The target is a metallo-beta-lactamase-like C-terminal domain-containing protein from Rhodobacterales, possibly represented here by a single domain.

Target sequence: MRLRQLIDNHHGALERLERHLDIPRTAAECFAPLFKREIGPQEYGLALVEAVAHLNHLHQTGRAVRRLNESGAWEFSRAG

Starting minibinder: MEEFKKRLKKFAYEIILSYGGNFKEHAEVIANGLVDYILEDEEFSEEKDELLSVAIFILDEAAEEVESGEYEKLLNQ

Backbone model:
């Protein structure tokens, strides 16, 4: 629950993430707007999964689009 | 239960594709993260070890389906 509590900022996390997607970014490049602190190796798996969940929410609600990059990974960008 | 596993597999595709790299070399880290996420997001009473076994199996299966391209049929319905 501790990492999720770091995200539970009222209004903040999804709006910060949406602004951060002003250029195409992978999930790993989205930790800064989501979390209040640096993510270490021990938290990396959870942080990645949390970032993916937030990006999927933006995508499902039409606030982000995604495309497959040349390395075979999704990059997300702001829809607007 | 079957519905849960279907949702988990779709999420697994999304995690693997968002990670980008050789998933098999990082499977344990991602599986532990997925279990922690499930336990935070849902009121699950299942033991953590059982959930980890399920997550590993689904992530392995999803990784193979991403490599083969089969994931597109399920994810892009």
């Amino acid at each position: 629950m501790r990492l999720r509590q770091l995200i539970d900022n009222h209004h903040g996390a999804l709006e910060r993430l949406e602004r951060h997607l002003d250029i195409p970014r992978t999930a790993a490049e989205c930790f800064a707007p989501l979390f209040k602190r640096e993510i270490g190796p021990q938290e990396y798996g959870l942080a990645l999964v949390e970032a993916v969940a937030h990006l999927n929410h933006l995508h499902q609600t039409g606030r982000a689009v995604r495309r497959l990059n040349e390395s075979g990974a999704w990059e997300f960008s702001r829809a607007g | 239960m079957e519905e849960f596993k279907k949702r988990l597999k779709k999420f697994a595709y999304e995690i693997i594709l968002s990670y980008g790299g050789n998933f098999k070399e990082h499977a344990e880290v991602i599986a532990n993260g997925l279990v922690d996420y499930i336990l935070e997001d849902e009121e699950f009473s299942e033991e953590k070890d059982e959930l980890l076994s399920v997550a590993i199996f689904i992530l392995d299966e999803a990784a193979e389906e991403v490599e083969s391209g089969e994931y597109e049929k399920l994810l892009n319905q």

All structures and binding changes below were predicted by computation, not observed in experiments.

## Step 1: Y19Q, A27I and E72K

On the binder's first helix, Y19 rested against target Y44 and L48, while binder A27 and E72 had no lasting target contact. Carrying the three mutations, the binder was predicted to bind better than the starting design, and it became the current lead.

Q19 formed a hydrogen bond with target Y44, which binder I30 now also touched. An amide may suit that partly polar tyrosine, although the gain could not be assigned to one mutation.

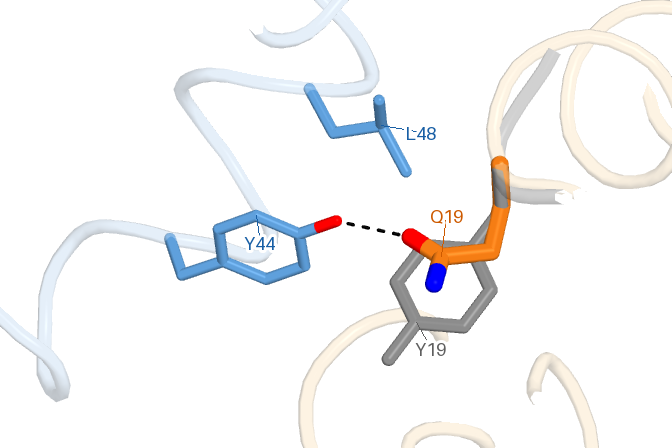
Y19Q beside target Y44 and L48, with the old side chain gray, the new one orange and target residues blue. Only one of the repeated predictions is pictured each time, with dashes for its possible hydrogen bonds; the text counts only contacts that most of the models share.

## Step 2: F11Y and L17M

Also on helix 1, F11 covered target V49, V52 and A53, while L17 lay against target W74 and shared a backbone hydrogen bond with it. What this pair did, basically, was reduce predicted binding sharply, so it was dropped.

M17 kept both interactions and also reached target L68, but Y11 lost steady contact. Its added hydroxyl may have been unwelcome on that nonpolar patch.

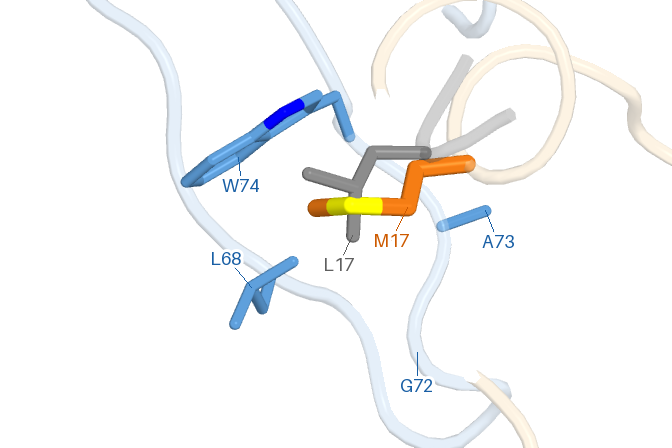
L17M with target L68, G72, A73 and W74.

## Step 3: E47S and V54I

Neither E47, in a binder loop, nor V54, on helix 3, touched the target consistently. The variant's modelled grip was tighter than before, and it became the current lead.

Both new residues also stayed out of the interface, so the contacts did not explain the gain.

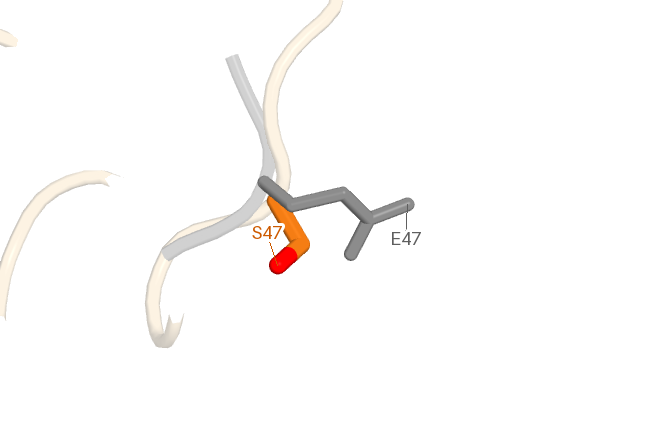
E47S, with no target residue near enough to draw.

## Step 4: I15A, L17R and D41R

Binder I15 touched target V52, L17 held target W74, and D41 on helix 2 formed a salt bridge with target R4. In silico, these mutations lowered affinity greatly, and the current lead stood.

No reliable bound arrangement emerged. Alanine probably removed useful nonpolar bulk, and arginine at 41 would have turned an attraction to target R4 into a repulsion.

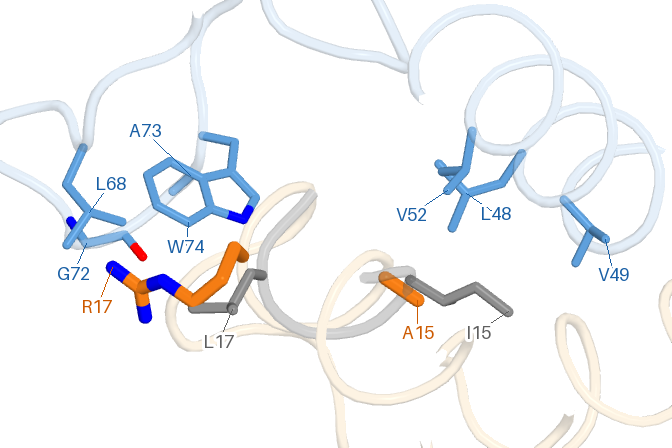
L17R and I15A laid onto the earlier design's pose, near target V49, V52, L68 and W74.

## Step 5: E14I and H26F

In the current lead, E14 lay against target N56 and formed a salt bridge with target R66, while H26 only grazed target Y44. Introducing both mutations gave no real shift in predicted binding, and neither was kept.

I14 gave up the salt bridge and settled against target V52, N56 and W74. F26 remained marginal, and binder I30 lost target Y44. Gains and losses may have cancelled.

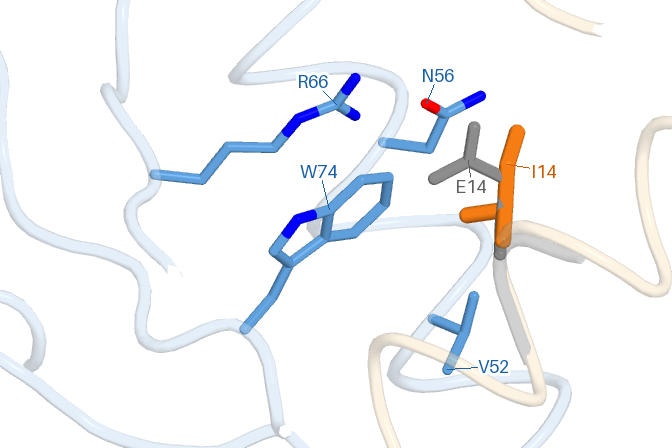
E14I among target V52, N56, R66 and W74.

## Step 6: I15L and L17G

Binder I15 sat against target V52, and the L17 side chain against target W74. With both replaced, the binder was severely impaired in predicted binding relative to the current lead, which stayed.

L15 touched target V49 as well as V52. G17 retained the backbone hydrogen bond but had no side chain to cover the tryptophan. That loss, along with glycine's tendency to loosen helices, was a plausible cause.

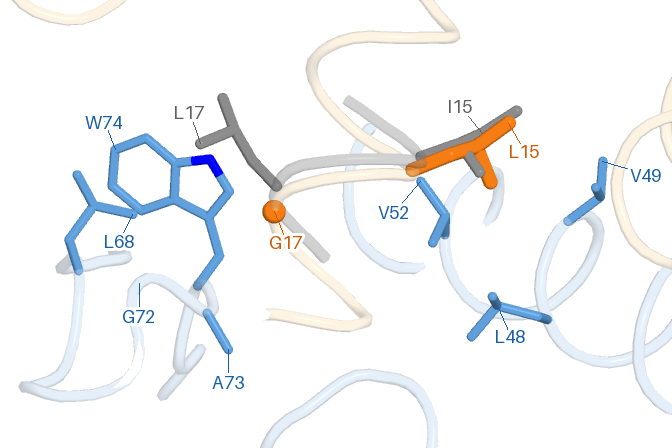
L17G and I15L near target V49, V52, L68 and W74.

## Step 7: E14A, L17H and H26F

Binder E14 engaged target N56 and R66, L17 met target W74, and H26 brushed target Y44. What the trio did was cut computed binding steeply, and it was discarded.

H17 kept target W74, reached L68 and hydrogen-bonded to the G72 backbone. A14, however, hardly met the target, and F26 made no stable contact. Losing the salt bridge without replacement packing may have outweighed the histidine's additions.

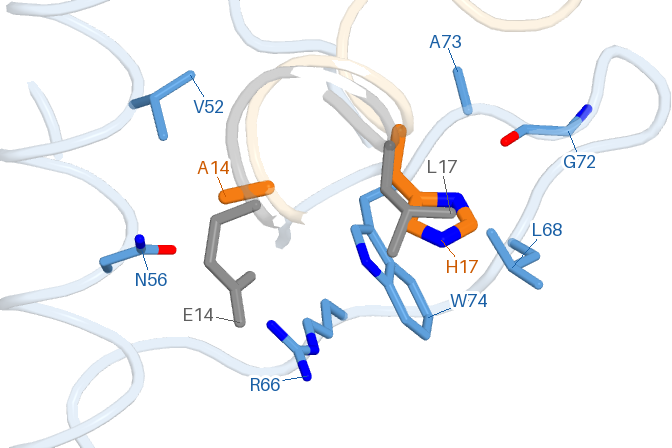
L17H and E14A with target N56, R66, L68, G72 and W74.

## Step 8: L17Y, G33Y and E40D

Binder L17 leaned on target W74. On helix 2, G33 skimmed target G45, L46 and V49, and E40 formed a salt bridge with target R4. This variant's predicted grip was far looser than before, so it was not retained.

It could not be placed on the target with confidence. One possibility was that position 33 lay too near the target helix to accommodate a ring.

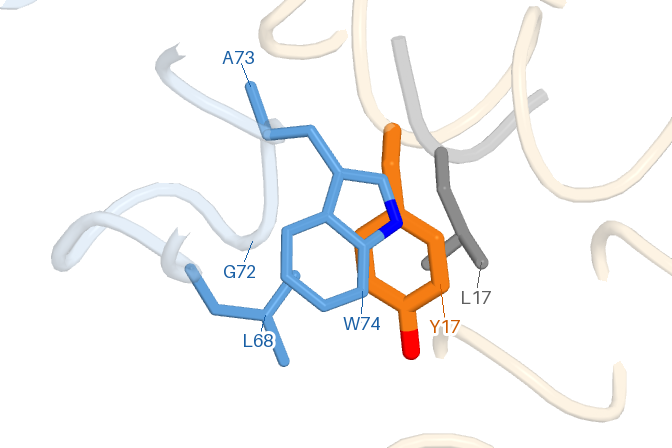
L17Y beside target L68, G72, A73 and W74.

## Step 9: E14I and D60H

Binder E14 contacted target N56 and R66, whereas D60 on helix 3 had no regular partner on the target. In silico, the two mutations lowered affinity, leaving the current lead in place.

I14 again met target V52, N56 and W74, and H60 stayed out of contact. Since I14 behaved as in step 5, the difference probably came from the accompanying mutations, in a way the contacts did not reveal.

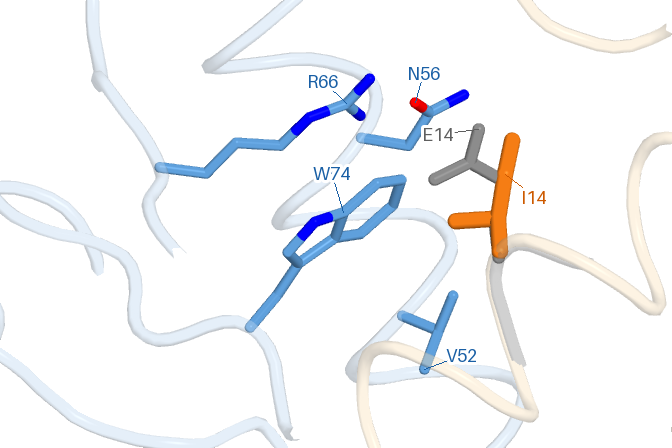
E14I with target V52, N56, R66 and W74.

## Step 10: I15Y and I30V

Binder I15 touched target V52, and I30 on helix 2 rested on target Y44 and L48. Introducing the pair brought a large decline in expected binding, and it was set aside.

The model found no convincing complex. Tyrosine may have crowded the target helix, while the shorter valine may have left a gap.

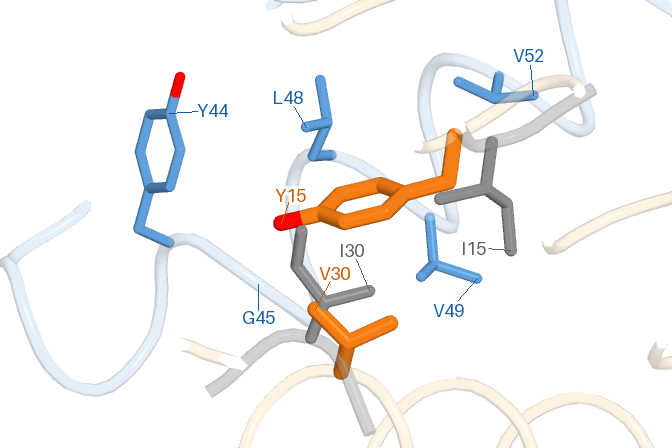
I30V and I15Y near target Y44, L48, V49 and V52.

## Step 11: S18F and Y37K

Binder S18 lightly touched target A27, V52, W74 and F76, and Y37 on helix 2 lay across target V49, E50 and A53. Carrying both mutations, the binder was predicted to bind much more weakly than the current lead and went no further.

Its position on the target was uncertain. Phenylalanine perhaps overfilled the space around the serine, and lysine lacked the tyrosine's broad packing face.

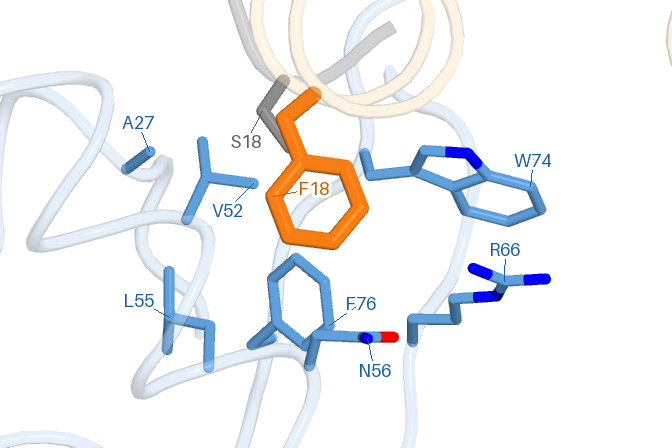
S18F among target A27, V52, W74 and F76.

## Step 12: D36M and E40R

Binder D36 rested on target L46. E40 paired with target R4 but also sat near the like charge of target E50. The net effect of these mutations was to reduce predicted binding, so the current lead remained.

R40 gained a salt bridge to target E50 but now faced the positive R4, exchanging one repulsion for another. M36 scarcely reached target L46. Either change could have contributed.

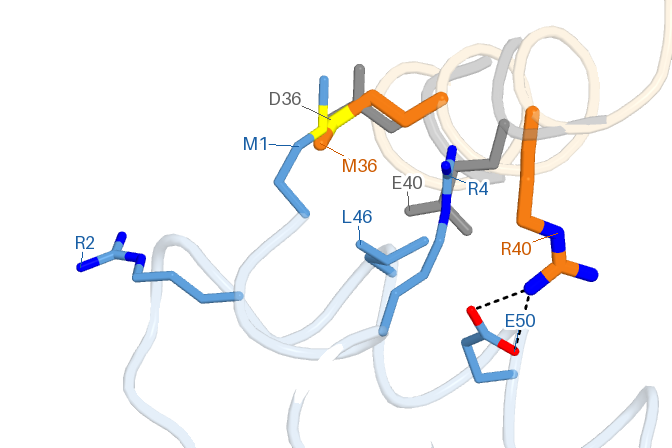
E40R and D36M with target R2, R4, L46 and E50.

## Step 13: E14I and I56L

Binder E14 still met target N56 and R66, while binder I56, on helix 3, made no persistent target contact. The variant's computed grip was tighter than before, making it the current lead.

I14 nestled against target V52, N56 and W74, and L56 remained outside the interface. Binder F11 lost target V52, and I30 lost target Y44. Isoleucine plausibly suited the largely nonpolar site, but the same I14 contacts had accompanied unchanged and weaker predicted binding, so they alone did not explain the gain.

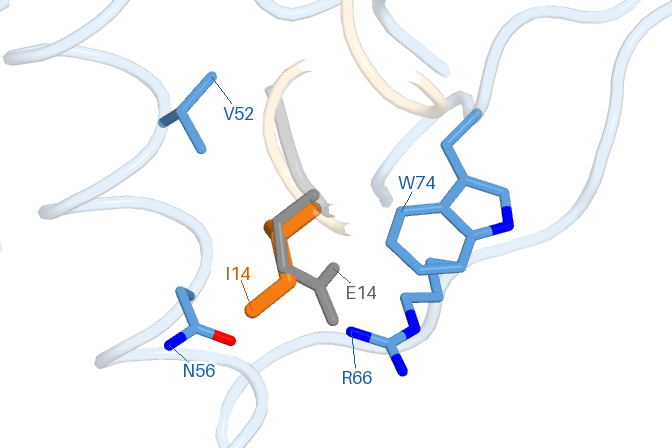
E14I beside target V52, N56, R66 and W74.

## Step 14: F11L, I15M and E40M

Binder F11 now covered target V49 and A53, I15 grazed target L48, V49 and V52, and E40 paired with target R4. In silico, the three mutations lowered affinity markedly and were not adopted.

M15 made fuller contact with the same neighbours, and M40 touched target R4 and L46 without a salt bridge. L11 lost steady contact, and binder Q19 let go of target Y44. The extra methionine packing apparently could not offset these losses.

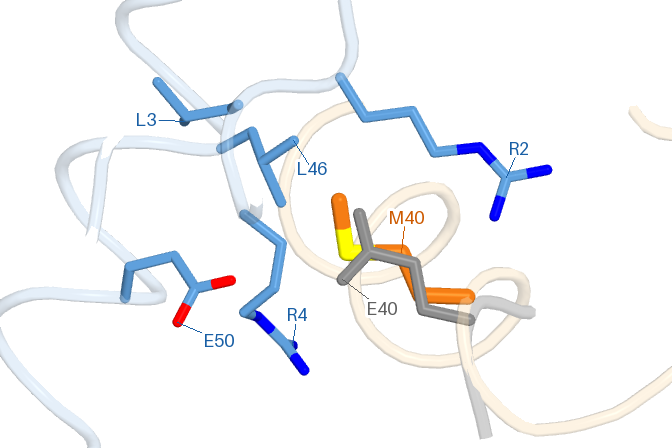
E40M near target R2, R4, L46 and E50.

## Step 15: S18W, V29L and G33W

Binder S18 brushed a target patch including A27, W74 and F76, V29 lay on target Y44, and G33 skimmed target G45, L46 and V49. Introducing these mutations produced a steep decline in predicted binding, and the current lead was kept.

No dependable binding geometry was found. Two tryptophans in place of very small residues probably held the surfaces apart.

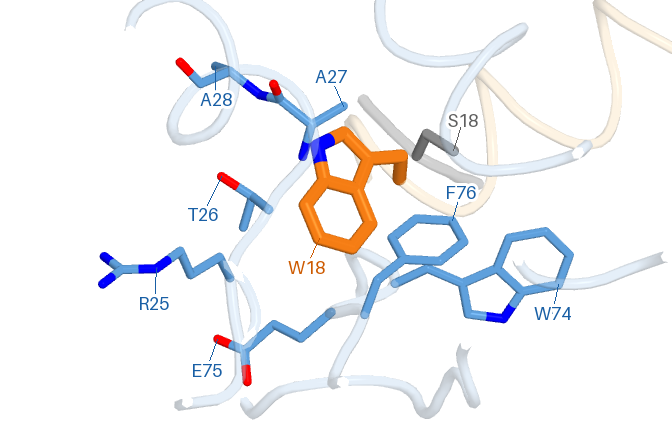
S18W laid onto the earlier design's pose, near target A27, W74 and F76.

## Step 16: I14Y, K24E and G33S

Binder I14 contacted target V52, N56 and W74, K24 had no stable target contact, and G33 just reached target G45, L46 and V49. With these mutations, the binder's modelled binding fell far below that of the current lead, which stayed.

The complex was too uncertain to read contacts from. Tyrosine may have been too large at 14, or even serine too large at 33.

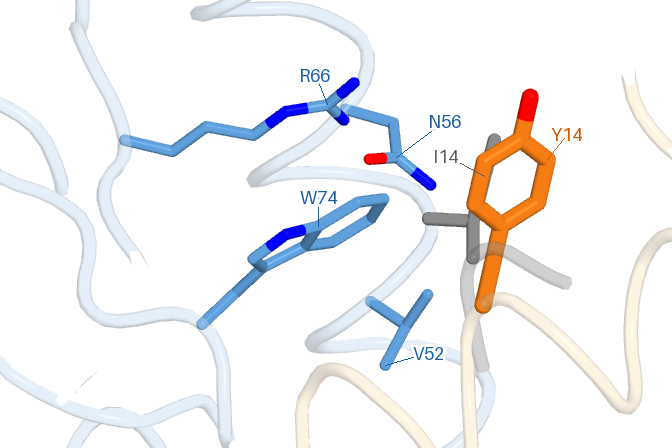
I14Y among target V52, N56, R66 and W74.

## Step 17: I30Y and E40D

Binder I30 touched target L48, and E40 bridged to target R4 close to target E50. What the pair did was reduce expected binding heavily, so it was dropped.

D40 preserved the salt bridge. Y30 reached both target Y44 and L48, but binder Q19 and V29 stopped packing against Y44. The larger ring may have displaced its neighbours, though the shorter acid could also have mattered.

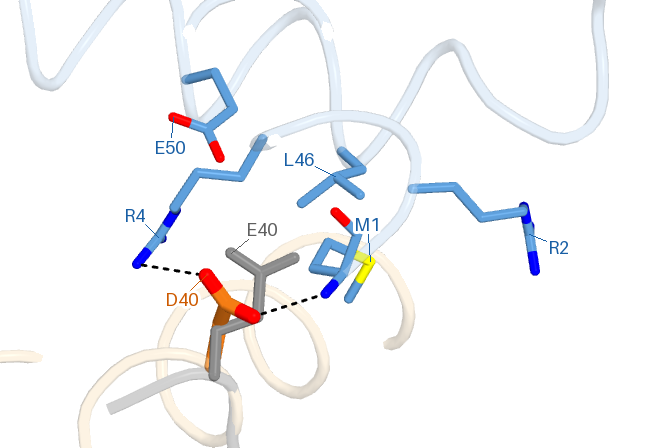
E40D with target R2, R4, L46 and E50.

## Step 18: G33I and L34F

Binder G33 lay close to target G45, L46 and V49, and L34 pressed on that same valine. The variant's predicted grip was much looser than before, and the current lead was unchanged.

It had no trustworthy placement on the target. Enlarging two adjacent residues likely prevented helix 2 from approaching closely.

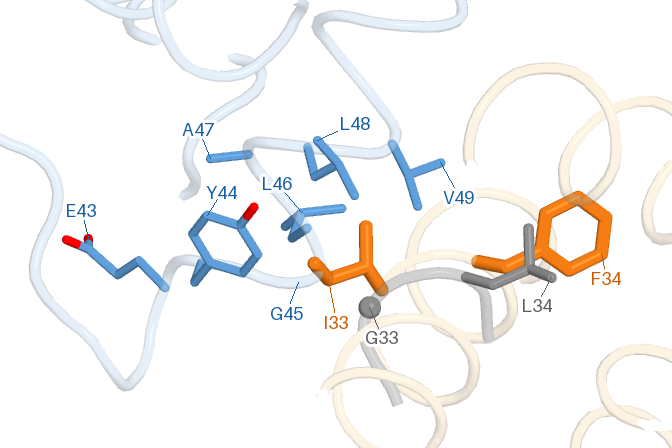
G33I and L34F laid onto the earlier design's pose, near target G45, L46 and V49.

## What the target wants from a binder

The best design came from step 13 and was predicted to bind far better than the start, with a confidently modelled interface. It carried E14I, Y19Q, A27I, E47S, V54I, I56L and E72K. Only the first two touched the target steadily, and no mutation was tested alone.

Final sequence: MEEFKKRLKKFAYIIILSQGGNFKEHIEVIANGLVDYILEDEEFSESKDELLSIALFILDEAAEEVESGEYKKLLNQ

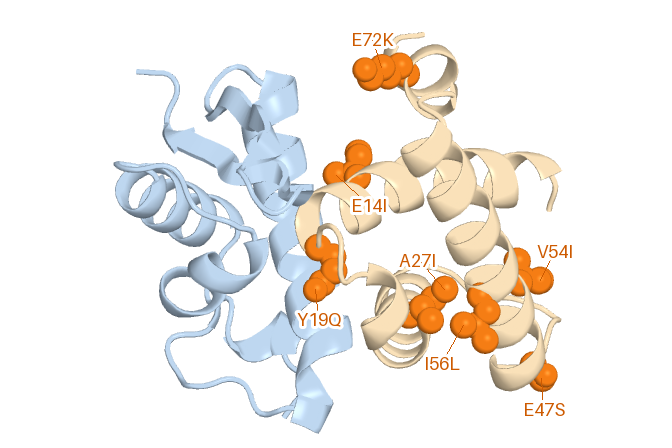
The final complex, with the target pale blue, the binder pale orange and side chains that differ from the start as orange spheres.

The predictions favored a closely fitted, mostly nonpolar face on binder helices 1 and 2. Aromatic F11 and Y37 covered target V49 and A53, while aliphatic V29, I30 and L34 met target Y44, L48 and V49, respectively. L17 gave target W74 both packing and a backbone hydrogen bond, and position 14 accommodated glutamate or isoleucine. Polar residues completed the interface: Q19 hydrogen-bonded to target Y44, D36 rested on target L46, and acidic E40 and D41 paired with target R4.

The predictions disfavored every variant that enlarged binder S18 or G33, replaced F11, I15, L17 or I30, or put arginine opposite target R4. Because those mutations came in combinations, each remained a suspect rather than a proven cause. Overall, the favored binder kept small residues where the surfaces came close, hydrophobic ones along the target helix and W74, and negative charge beside target R4.